# Mutating a nanobody against a ferrichrome-binding protein

The target is a ferrichrome-binding protein from Gammaproteobacteria, or possibly one domain of it. The site spans several strands and the helices and loops around them, and the binder is a nanobody (VHH).

Target sequence: MTPAYVTPRLSVFELTSDTGQREVSELLSRLPKLLTPAVTENLPPHFHDITSDTDAQAWYDRMMSESRLFIVKENDKDSIIGLLFASTEHPHNVHIGYLLGEHYWGQGLASELLQGFIQHVTKTENWTTLVGGVDKHNKASSRLLTKLGFVVRPAEDEPVVFYEYSLYSEK

Starting nanobody: QLQLVESGGGLVQAGGSLRLSCTASGSYSLMGWFRQGPGKEREFVAVIYEYGGTTYYVDSVKGRFTISRDNAKNTLYLQMNSLKSEDTAVYYCAATRGPFSKLSYWGKGTRVTVSS

Co-folded model of the target and the binder:
Amino acid sequence: MTPAYVTPRLSVFELTSDTGQREVSELLSRLPKLLTPAVTENLPPHFHDITSDTDAQAWYDRMMSESRLFIVKENDKDSIIGLLFASTEHPHNVHIGYLLGEHYWGQGLASELLQGFIQHVTKTENWTTLVGGVDKHNKASSRLLTKLGFVVRPAEDEPVVFYEYSLYSEK
Amino acid sequence: QLQLVESGGGLVQAGGSLRLSCTASGSYSLMGWFRQGPGKEREFVAVIYEYGGTTYYVDSVKGRFTISRDNAKNTLYLQMNSLKSEDTAVYYCAATRGPFSKLSYWGKGTRVTVSS
Repeated sequence: MTPAYVTPRLSVFELTSDTGQREVSELLSRLPKLLTPAVTENLPPHFHDITSDTDAQAWYDRMMSESRLFIVKENDKDSIIGLLFASTEHPHNVHIGYLLGEHYWGQGLASELLQGFIQHVTKTENWTTLVGGVDKHNKASSRLLTKLGFVVRPAEDEPVVFYEYSLYSEK
Repeated sequence: QLQLVESGGGLVQAGGSLRLSCTASGSYSLMGWFRQGPGKEREFVAVIYEYGGTTYYVDSVKGRFTISRDNAKNTLYLQMNSLKSEDTAVYYCAATRGPFSKLSYWGKGTRVTVSS
């Protein structure tokens, strides 16, 4: 597979209808180790309890029908360490989600992943806005998105706060 | 303020059917049902996305329950067939505005009692 983009530590690949069965099977086998309770705490319930081959396949089919799905590999190890997904529900107002396995937290990898993604889709897509939802108590993610240039969407006392990144130039 | 209001709960014999409704004050990307039985933790039942209508169910209700939504009315439904005593619970409507965010808006619940 050819990566969609590469960073100093990460190679990021988009899964499409042309993706070979070997690559899909590699992802499905890694899902139980990747989608741990801590990783999925702030994700919808259908990301939870992915433990069987049937669960993994159902998850994959749903993600491919609803979104563009990217796998994140650590350079030189060729191991899947995370995911990035972009919703196709709203044209040009693209909701994104991402996750890294627990062992990869606290190393600046989420910042590196998202910085690379922003640079990539700015060049390759006709998208205008990226949107990220963050649990109001998740200060680490709020700080991360703010540092990357996302701007908080005004909201009063909401349990999930949305951040926006404009993909076209502004001052 | 967004609000979710459930209705349609009641007493039903095992093997019977009920239809729950949840009226929302606004639009949500993902809506679903959870339930809490006596002395148990709240558990996931089903979710449905706004676009495409993709659904996911917990295994224990698959084939018996059907989730649906009417986006024009901002209303979520749960058709419950072949009810069992194990389905006795308070059923909660839940929602979220983002496709990748946990469901964080909750209704007050509607009680379903399945008698044997």

Numbering is sequential along each chain and follows no antibody scheme. At the start, the binder's CDR3 loop lies across the target strands bearing F85, H95 and F162 and reaches the loop at N42. Its CDR2 region faces target H46, R62, E66 and E89.

All structures and binding changes here are computed, and none is confirmed by measurement. Each variant is compared with the reference, the best design up to that point.

## P99H

Variant P99H is predicted to be a severely compromised binder. Binder P99 rests against target H95, and with histidine in its place the complex cannot be modelled reliably. The larger ring may not fit, or CDR3 may need proline's rigidity. The starting design remains the reference.

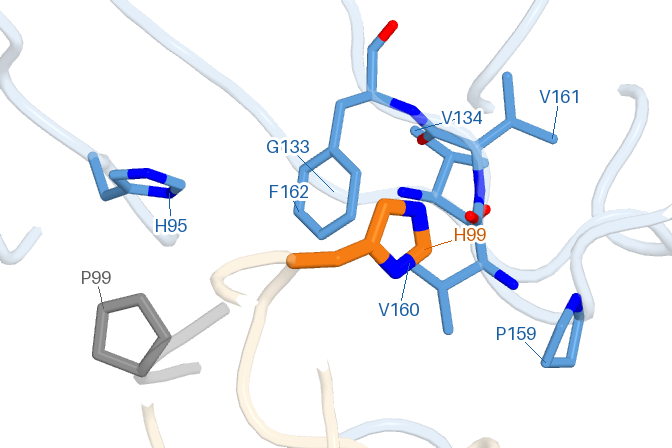
P99H is overlaid on the earlier pose near target H95, V160 and F162, with the old side chain gray, the new one orange and target residues blue. Throughout, dashed lines are the polar contacts of just the one model drawn; the text goes by what most predictions agree on, which may be fewer bonds.

## Y51D+T54R

The Y51D+T54R pair sharply reduces predicted affinity. In the reference, binder Y51 lies against target E89 and H90, while T54 touches target R62 and hydrogen-bonds to E66. The variant has no dependable pose. Aspartate near E89 and arginine near R62 could each be repelled, but their effects cannot be separated.

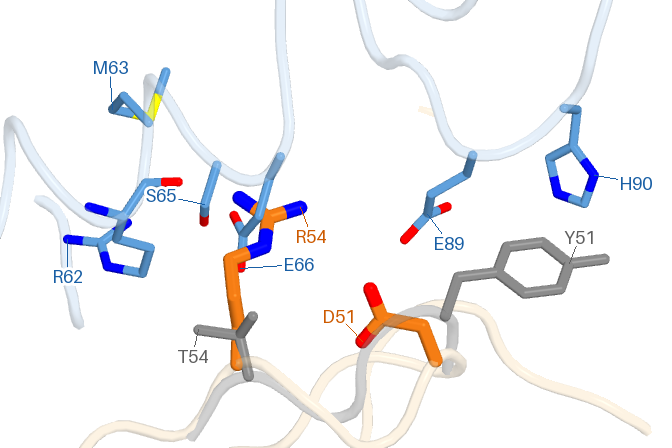
Y51D+T54R is overlaid on the earlier pose beside target R62, E66, E89 and H90.

## T54S+S101G

The T54S+S101G variant performs far worse than the reference in the prediction. Binder S54 keeps the hydrogen bond to target E66 but loses threonine's packing against R62 and E66. G101 gives up serine's contact with target V160 and only grazes N42 and P44. New contacts from binder Y49 to target R62 and binder F100 to target S67 do not compensate. Lost packing or a floppier CDR3 could be responsible.

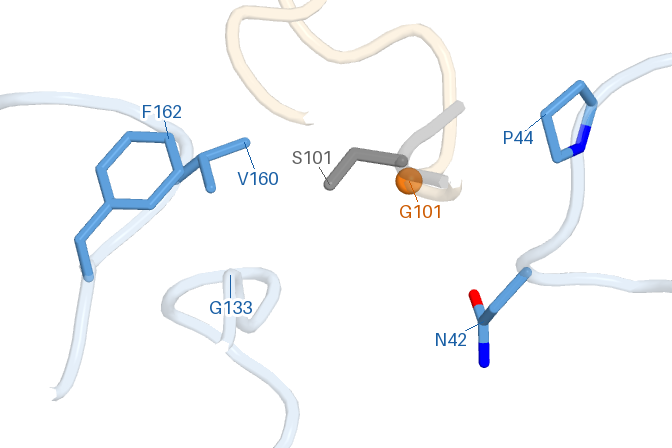
S101G is shown with target N42, P44 and V160.

## Y56S+S101N

If Y56S+S101N were made, binding would probably be badly compromised. Binder Y56 normally leans on target H46, and S101 on target V160, but the variant cannot be placed with confidence. Removing the aromatic ring may cost packing on the helix, though the asparagine could also contribute.

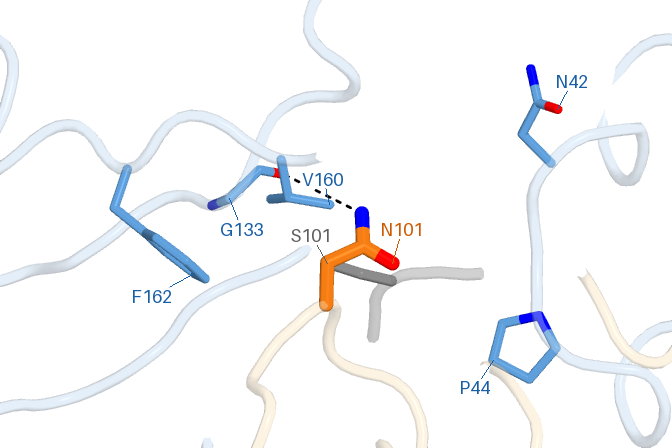
S101N is shown among target N42, P44, G133 and V160.

## K102F

The binder is changed by K102F, and a large predicted impairment follows. Binder K102 lies along target N42, shares a backbone hydrogen bond with it and forms a salt bridge with D135. Phenylalanine yields no trustworthy pose, perhaps because a rigid, uncharged ring suits this polar spot poorly. The starting design is still the reference.

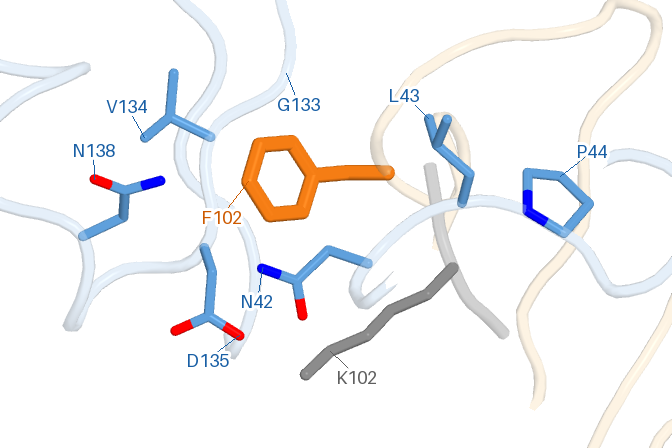
K102F is shown with target N42, P44 and D135.

## Y51Q

Variant Y51Q is modelled as about equivalent to the reference and is not kept. Glutamine retains tyrosine's contact with target E89 and drops the one with H90. This suggests that neither the aromatic ring nor the H90 contact is essential.

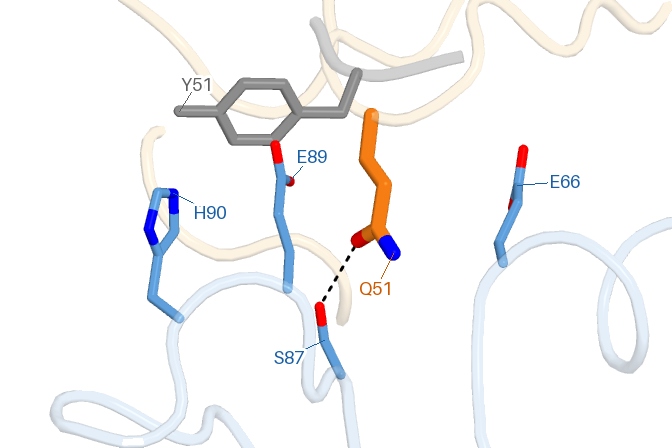
Y51Q is shown beside target E89 and H90.

## Y49F

The Y49F mutation enhances predicted affinity and gives the new reference. The ring still sits against target H46 and E66, while the hydrogen bond to H46 disappears along with the hydroxyl. Binder V47 also loses contact with target P45. These losses do not explain the gain, though the hydroxyl may have cost more to remove from water than its bond repaid.

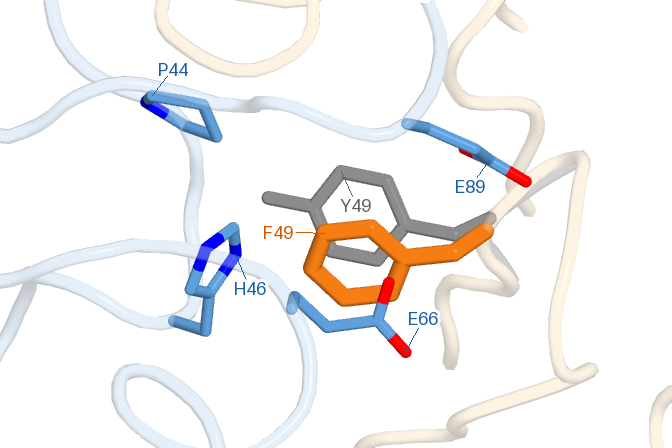
Y49F is shown with target H46 and E66.

## G98Y

The G98Y variant is computed to perform on par with the reference and is not adopted. Glycine scarcely reaches target H95 and F162. Tyrosine fills the space among H95, I96, G132, G133, V160 and F162 and hydrogen-bonds to the I96 backbone. Binder T54 also gains a backbone hydrogen bond to target E66.

Changes elsewhere may offset this. The binder loses the contacts of F100 with target A86 and S101 with target V160, as well as the K102 salt bridge to D135. Binder E50 also comes close to the like-charged target E89.

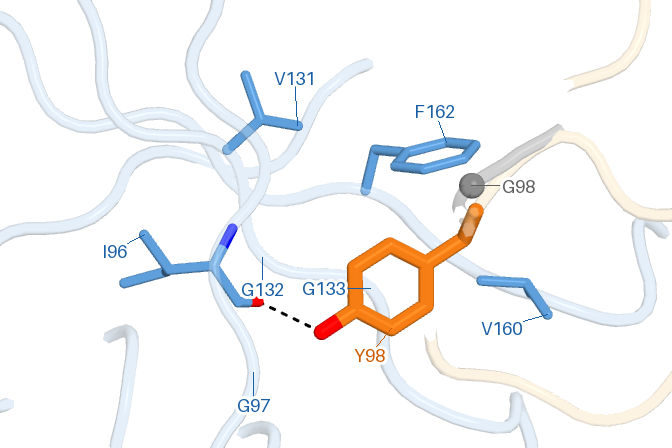
G98Y is shown among target I96, G132, G133, V160 and F162.

## Y51R+G98Y

If Y51R+G98Y were made, binding would probably improve, and both mutations join Y49F in the reference. Binder Y98 makes the same contacts as in the previous variant, and R51 lies against target E89 without tyrosine's reach to H90. The contacts with target A86 and V160 from binder F100 and S101 are again lost, and binder E50 again approaches E89.

Since G98Y alone is neutral, Y51R makes the difference in this background, plausibly by setting a positive charge beside E89. Whether it would help without Y98 is untested.

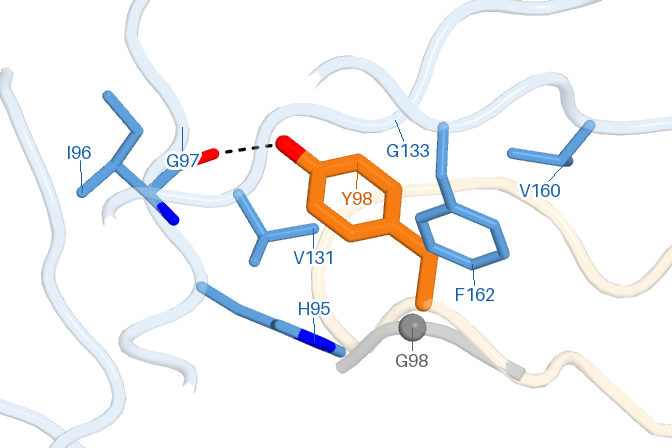
G98Y is shown with target H95, I96, G133 and F162.

## T54S with Y49F+Y51R+G98Y

The reference is changed by T54S, and predicted binding is impaired. Binder T54 fits against target R62 and E66 and hydrogen-bonds to E66, whereas serine hardly engages either. Binder F49 picks up a contact with R62, without rescuing the result. Threonine's methyl group may help hold the hydroxyl in place in this background, and T54 stays.

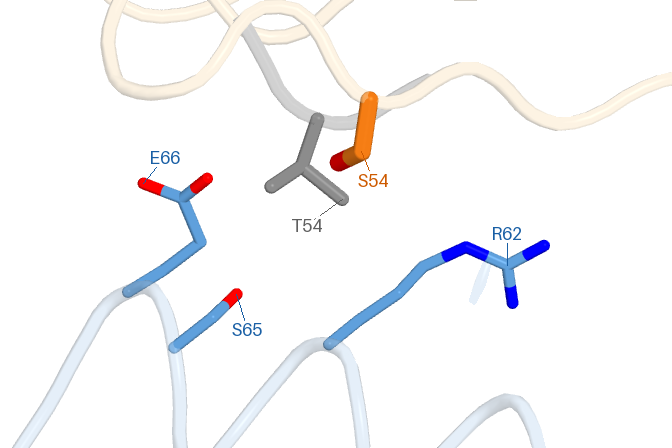
T54S is shown with target R62, S65 and E66.

## P99N

Variant P99N behaves as a weaker binder in the model and is set aside. Asparagine keeps proline's contact with target H95, reaches S87 and hydrogen-bonds to both, while binder F100 regains target A86. The richer contacts do not account for the loss. Together with P99H, the result suggests that proline matters for shaping the loop.

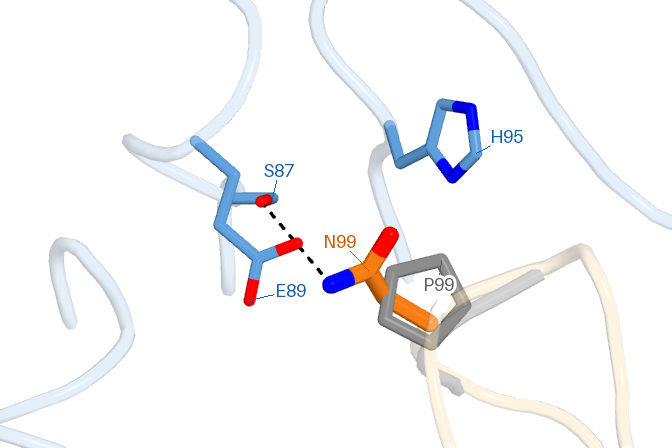
P99N is shown beside target S87, E89 and H95.

## S104L

The S104L mutation greatly reduces predicted affinity and is dropped. Serine touches target P159, and leucine extends that contact to V160, while binder E50 is no longer close to target E89. These changes look favorable and leave the loss unexplained. A bulky hydrophobic residue may disturb how CDR3 sits against this target loop.

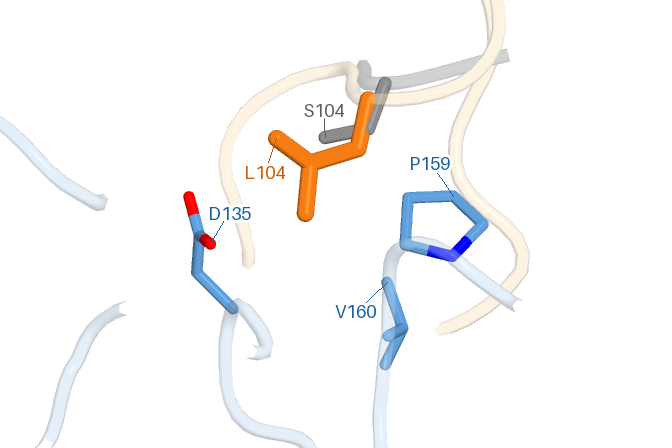
S104L is shown with target D135, P159 and V160.

## R97Y

The R97Y variant is predicted to perform far worse than the reference, so R97 stays. Arginine lies against target F162, but tyrosine finds no lasting contact, and the only gain is between binder F100 and target S67. The long, positive side chain may offer reach or a cation–π interaction that tyrosine cannot supply.

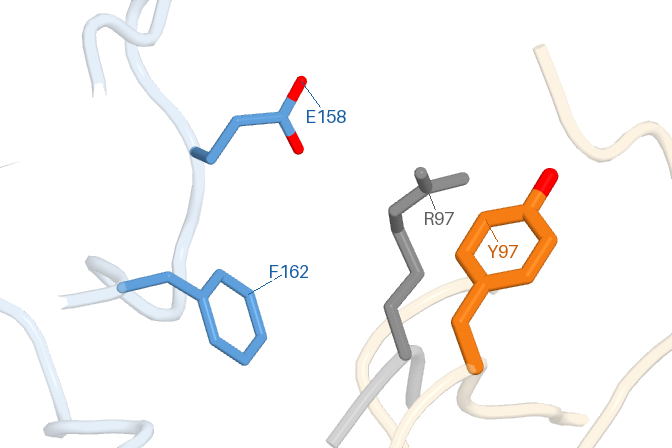
R97Y is shown near target E158 and F162.

## E50T

If E50T were made, binding would be expected to improve, and the mutation is carried into the reference. Binder E50 holds a negative charge near target E89, whereas threonine is neutral and only brushes it. The gain most likely comes from relieving repulsion, since no substantial contact is added.

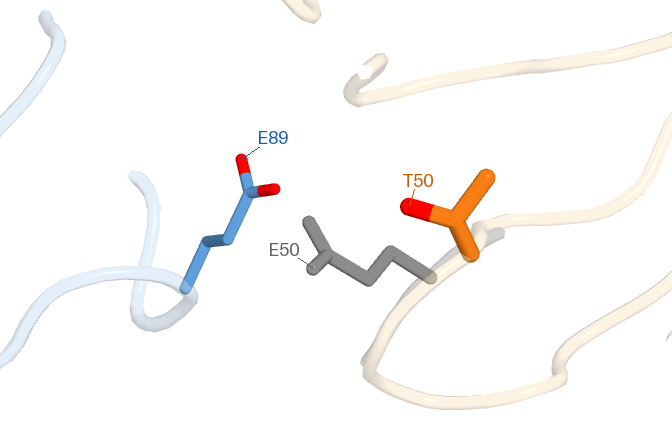
E50T is shown beside target E89.

## G52A

The binder is changed by G52A, and modelled binding weakens, so glycine is retained. Both residues make only glancing contact with target E66, which offers no explanation. The CDR2 turn may need a backbone shape that glycine adopts more easily.

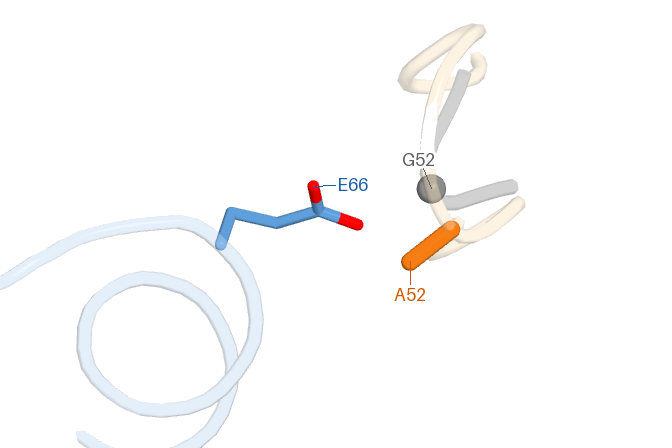
G52A is shown near target E66.

## K102V

Variant K102V is computed to be a much poorer binder and is not kept. In this reference, binder K102 hydrogen-bonds to target N42, including backbone to backbone. Valine touches N42 and V160 but loses that bonding, and the pose shifts. Binder S29 switches its hydrogen bond from target E89 to E66, F49 trades target E66 for R62, R51 leaves target E89, and V47 regains target P45.

As with K102F, a hydrophobic replacement fares badly, suggesting that lysine's polar contacts help seat the nanobody.

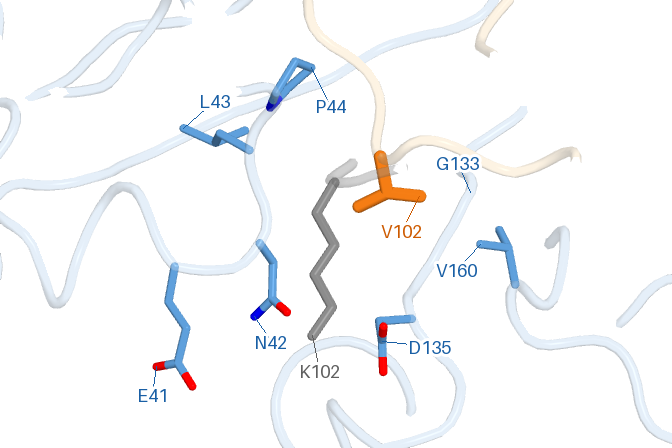
K102V is shown with target N42, D135 and V160.

## Y98E+S101Q

The Y98E+S101Q pair is roughly neutral for predicted affinity, and the reference stands. Binder E98 covers less surface than tyrosine but still touches target H95, G133 and F162. It hydrogen-bonds to H95 and the G133 backbone in place of the I96 backbone. Where S101 only skimmed the target, Q101 hydrogen-bonds to the backbones of G133 and D135, and binder F100 regains target A86. New polar bonds may balance lost packing, though neither mutation is tested alone.

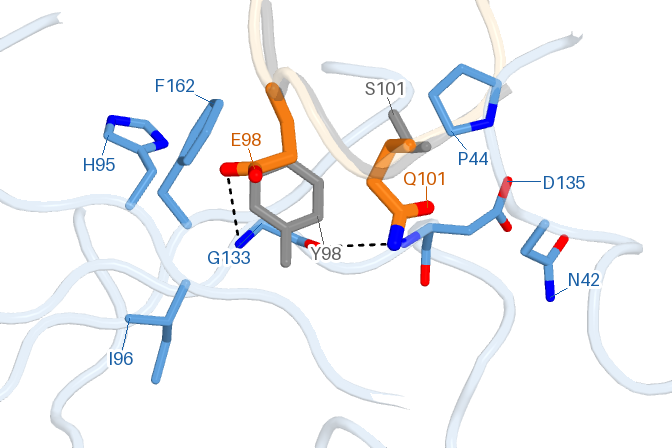
Y98E+S101Q is shown among target H95, I96, G133, D135 and F162.

## T54S with Y49F+E50T+Y51R+G98Y

Here the T54S variant performs on par with the reference in the prediction, and threonine is kept. Serine loses the contact with target R62 and the hydrogen bond to S65, but stays against E66 with both side-chain and backbone hydrogen bonds. Before E50T, the same single mutation nearly lost touch with E66, which may explain its greater cost there.

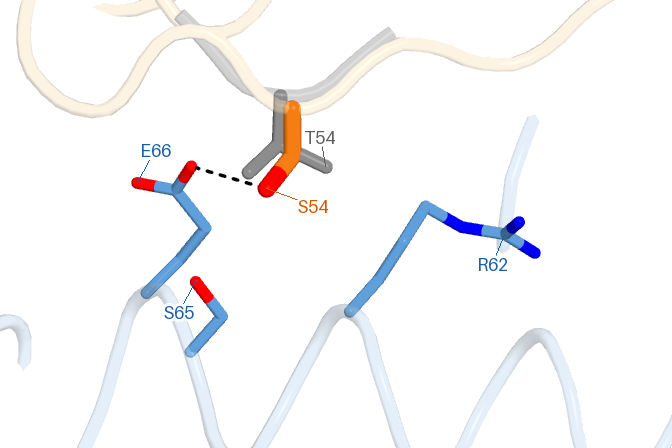
T54S is shown alongside target R62, S65 and E66.

## Y49F+E50T+Y51R+G98Y and what the target favors

The best design of the series carries Y49F+E50T+Y51R+G98Y. It is predicted to bind far better than the start, and its interface is modelled with confidence.

Final sequence: QLQLVESGGGLVQAGGSLRLSCTASGSYSLMGWFRQGPGKEREFVAVIFTRGGTTYYVDSVKGRFTISRDNAKNTLYLQMNSLKSEDTAVYYCAATRYPFSKLSYWGKGTRVTVSS

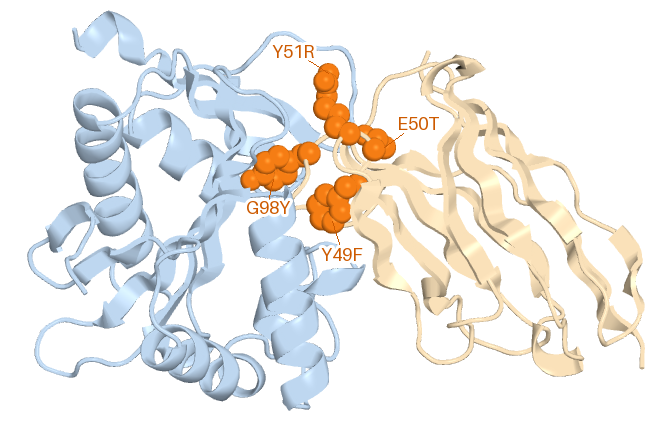
The whole final complex is shown with the target pale blue, the binder pale orange and the side chains that differ from the start as orange spheres.

In CDR3, the predictions favor keeping arginine at 97 against target F162, proline at 99 against H95, lysine at 102 bonded to N42, and a small serine at 104 beside P159. Binder F100 covers the target strands around F85, S87 and H95, though it is never varied. Position 98 accepts a tyrosine reaching the target I96 backbone, which is neutral alone and favorable with R51. Glutamate does about as well there when paired with Q101.

In CDR2, the predictions favor phenylalanine over tyrosine at 49, against target H46 and E66. They also favor charges that suit target E89: a neutral residue at 50 and arginine at 51, which forms a salt bridge with E89 in the final model. Glycine is preferred at 52, and threonine at 54 is a more dependable partner for target E66 than serine. Binder L30, F44, Y56 and L103 complete the packing around target P44, P45 and H46.

The predictions argue against acidic residues near target E89, hydrophobic replacements at binder 102 or 104, and giving up the loop proline or glycine. Added contacts alone are a poor guide, since several variants gain them while predicted binding stays level or falls.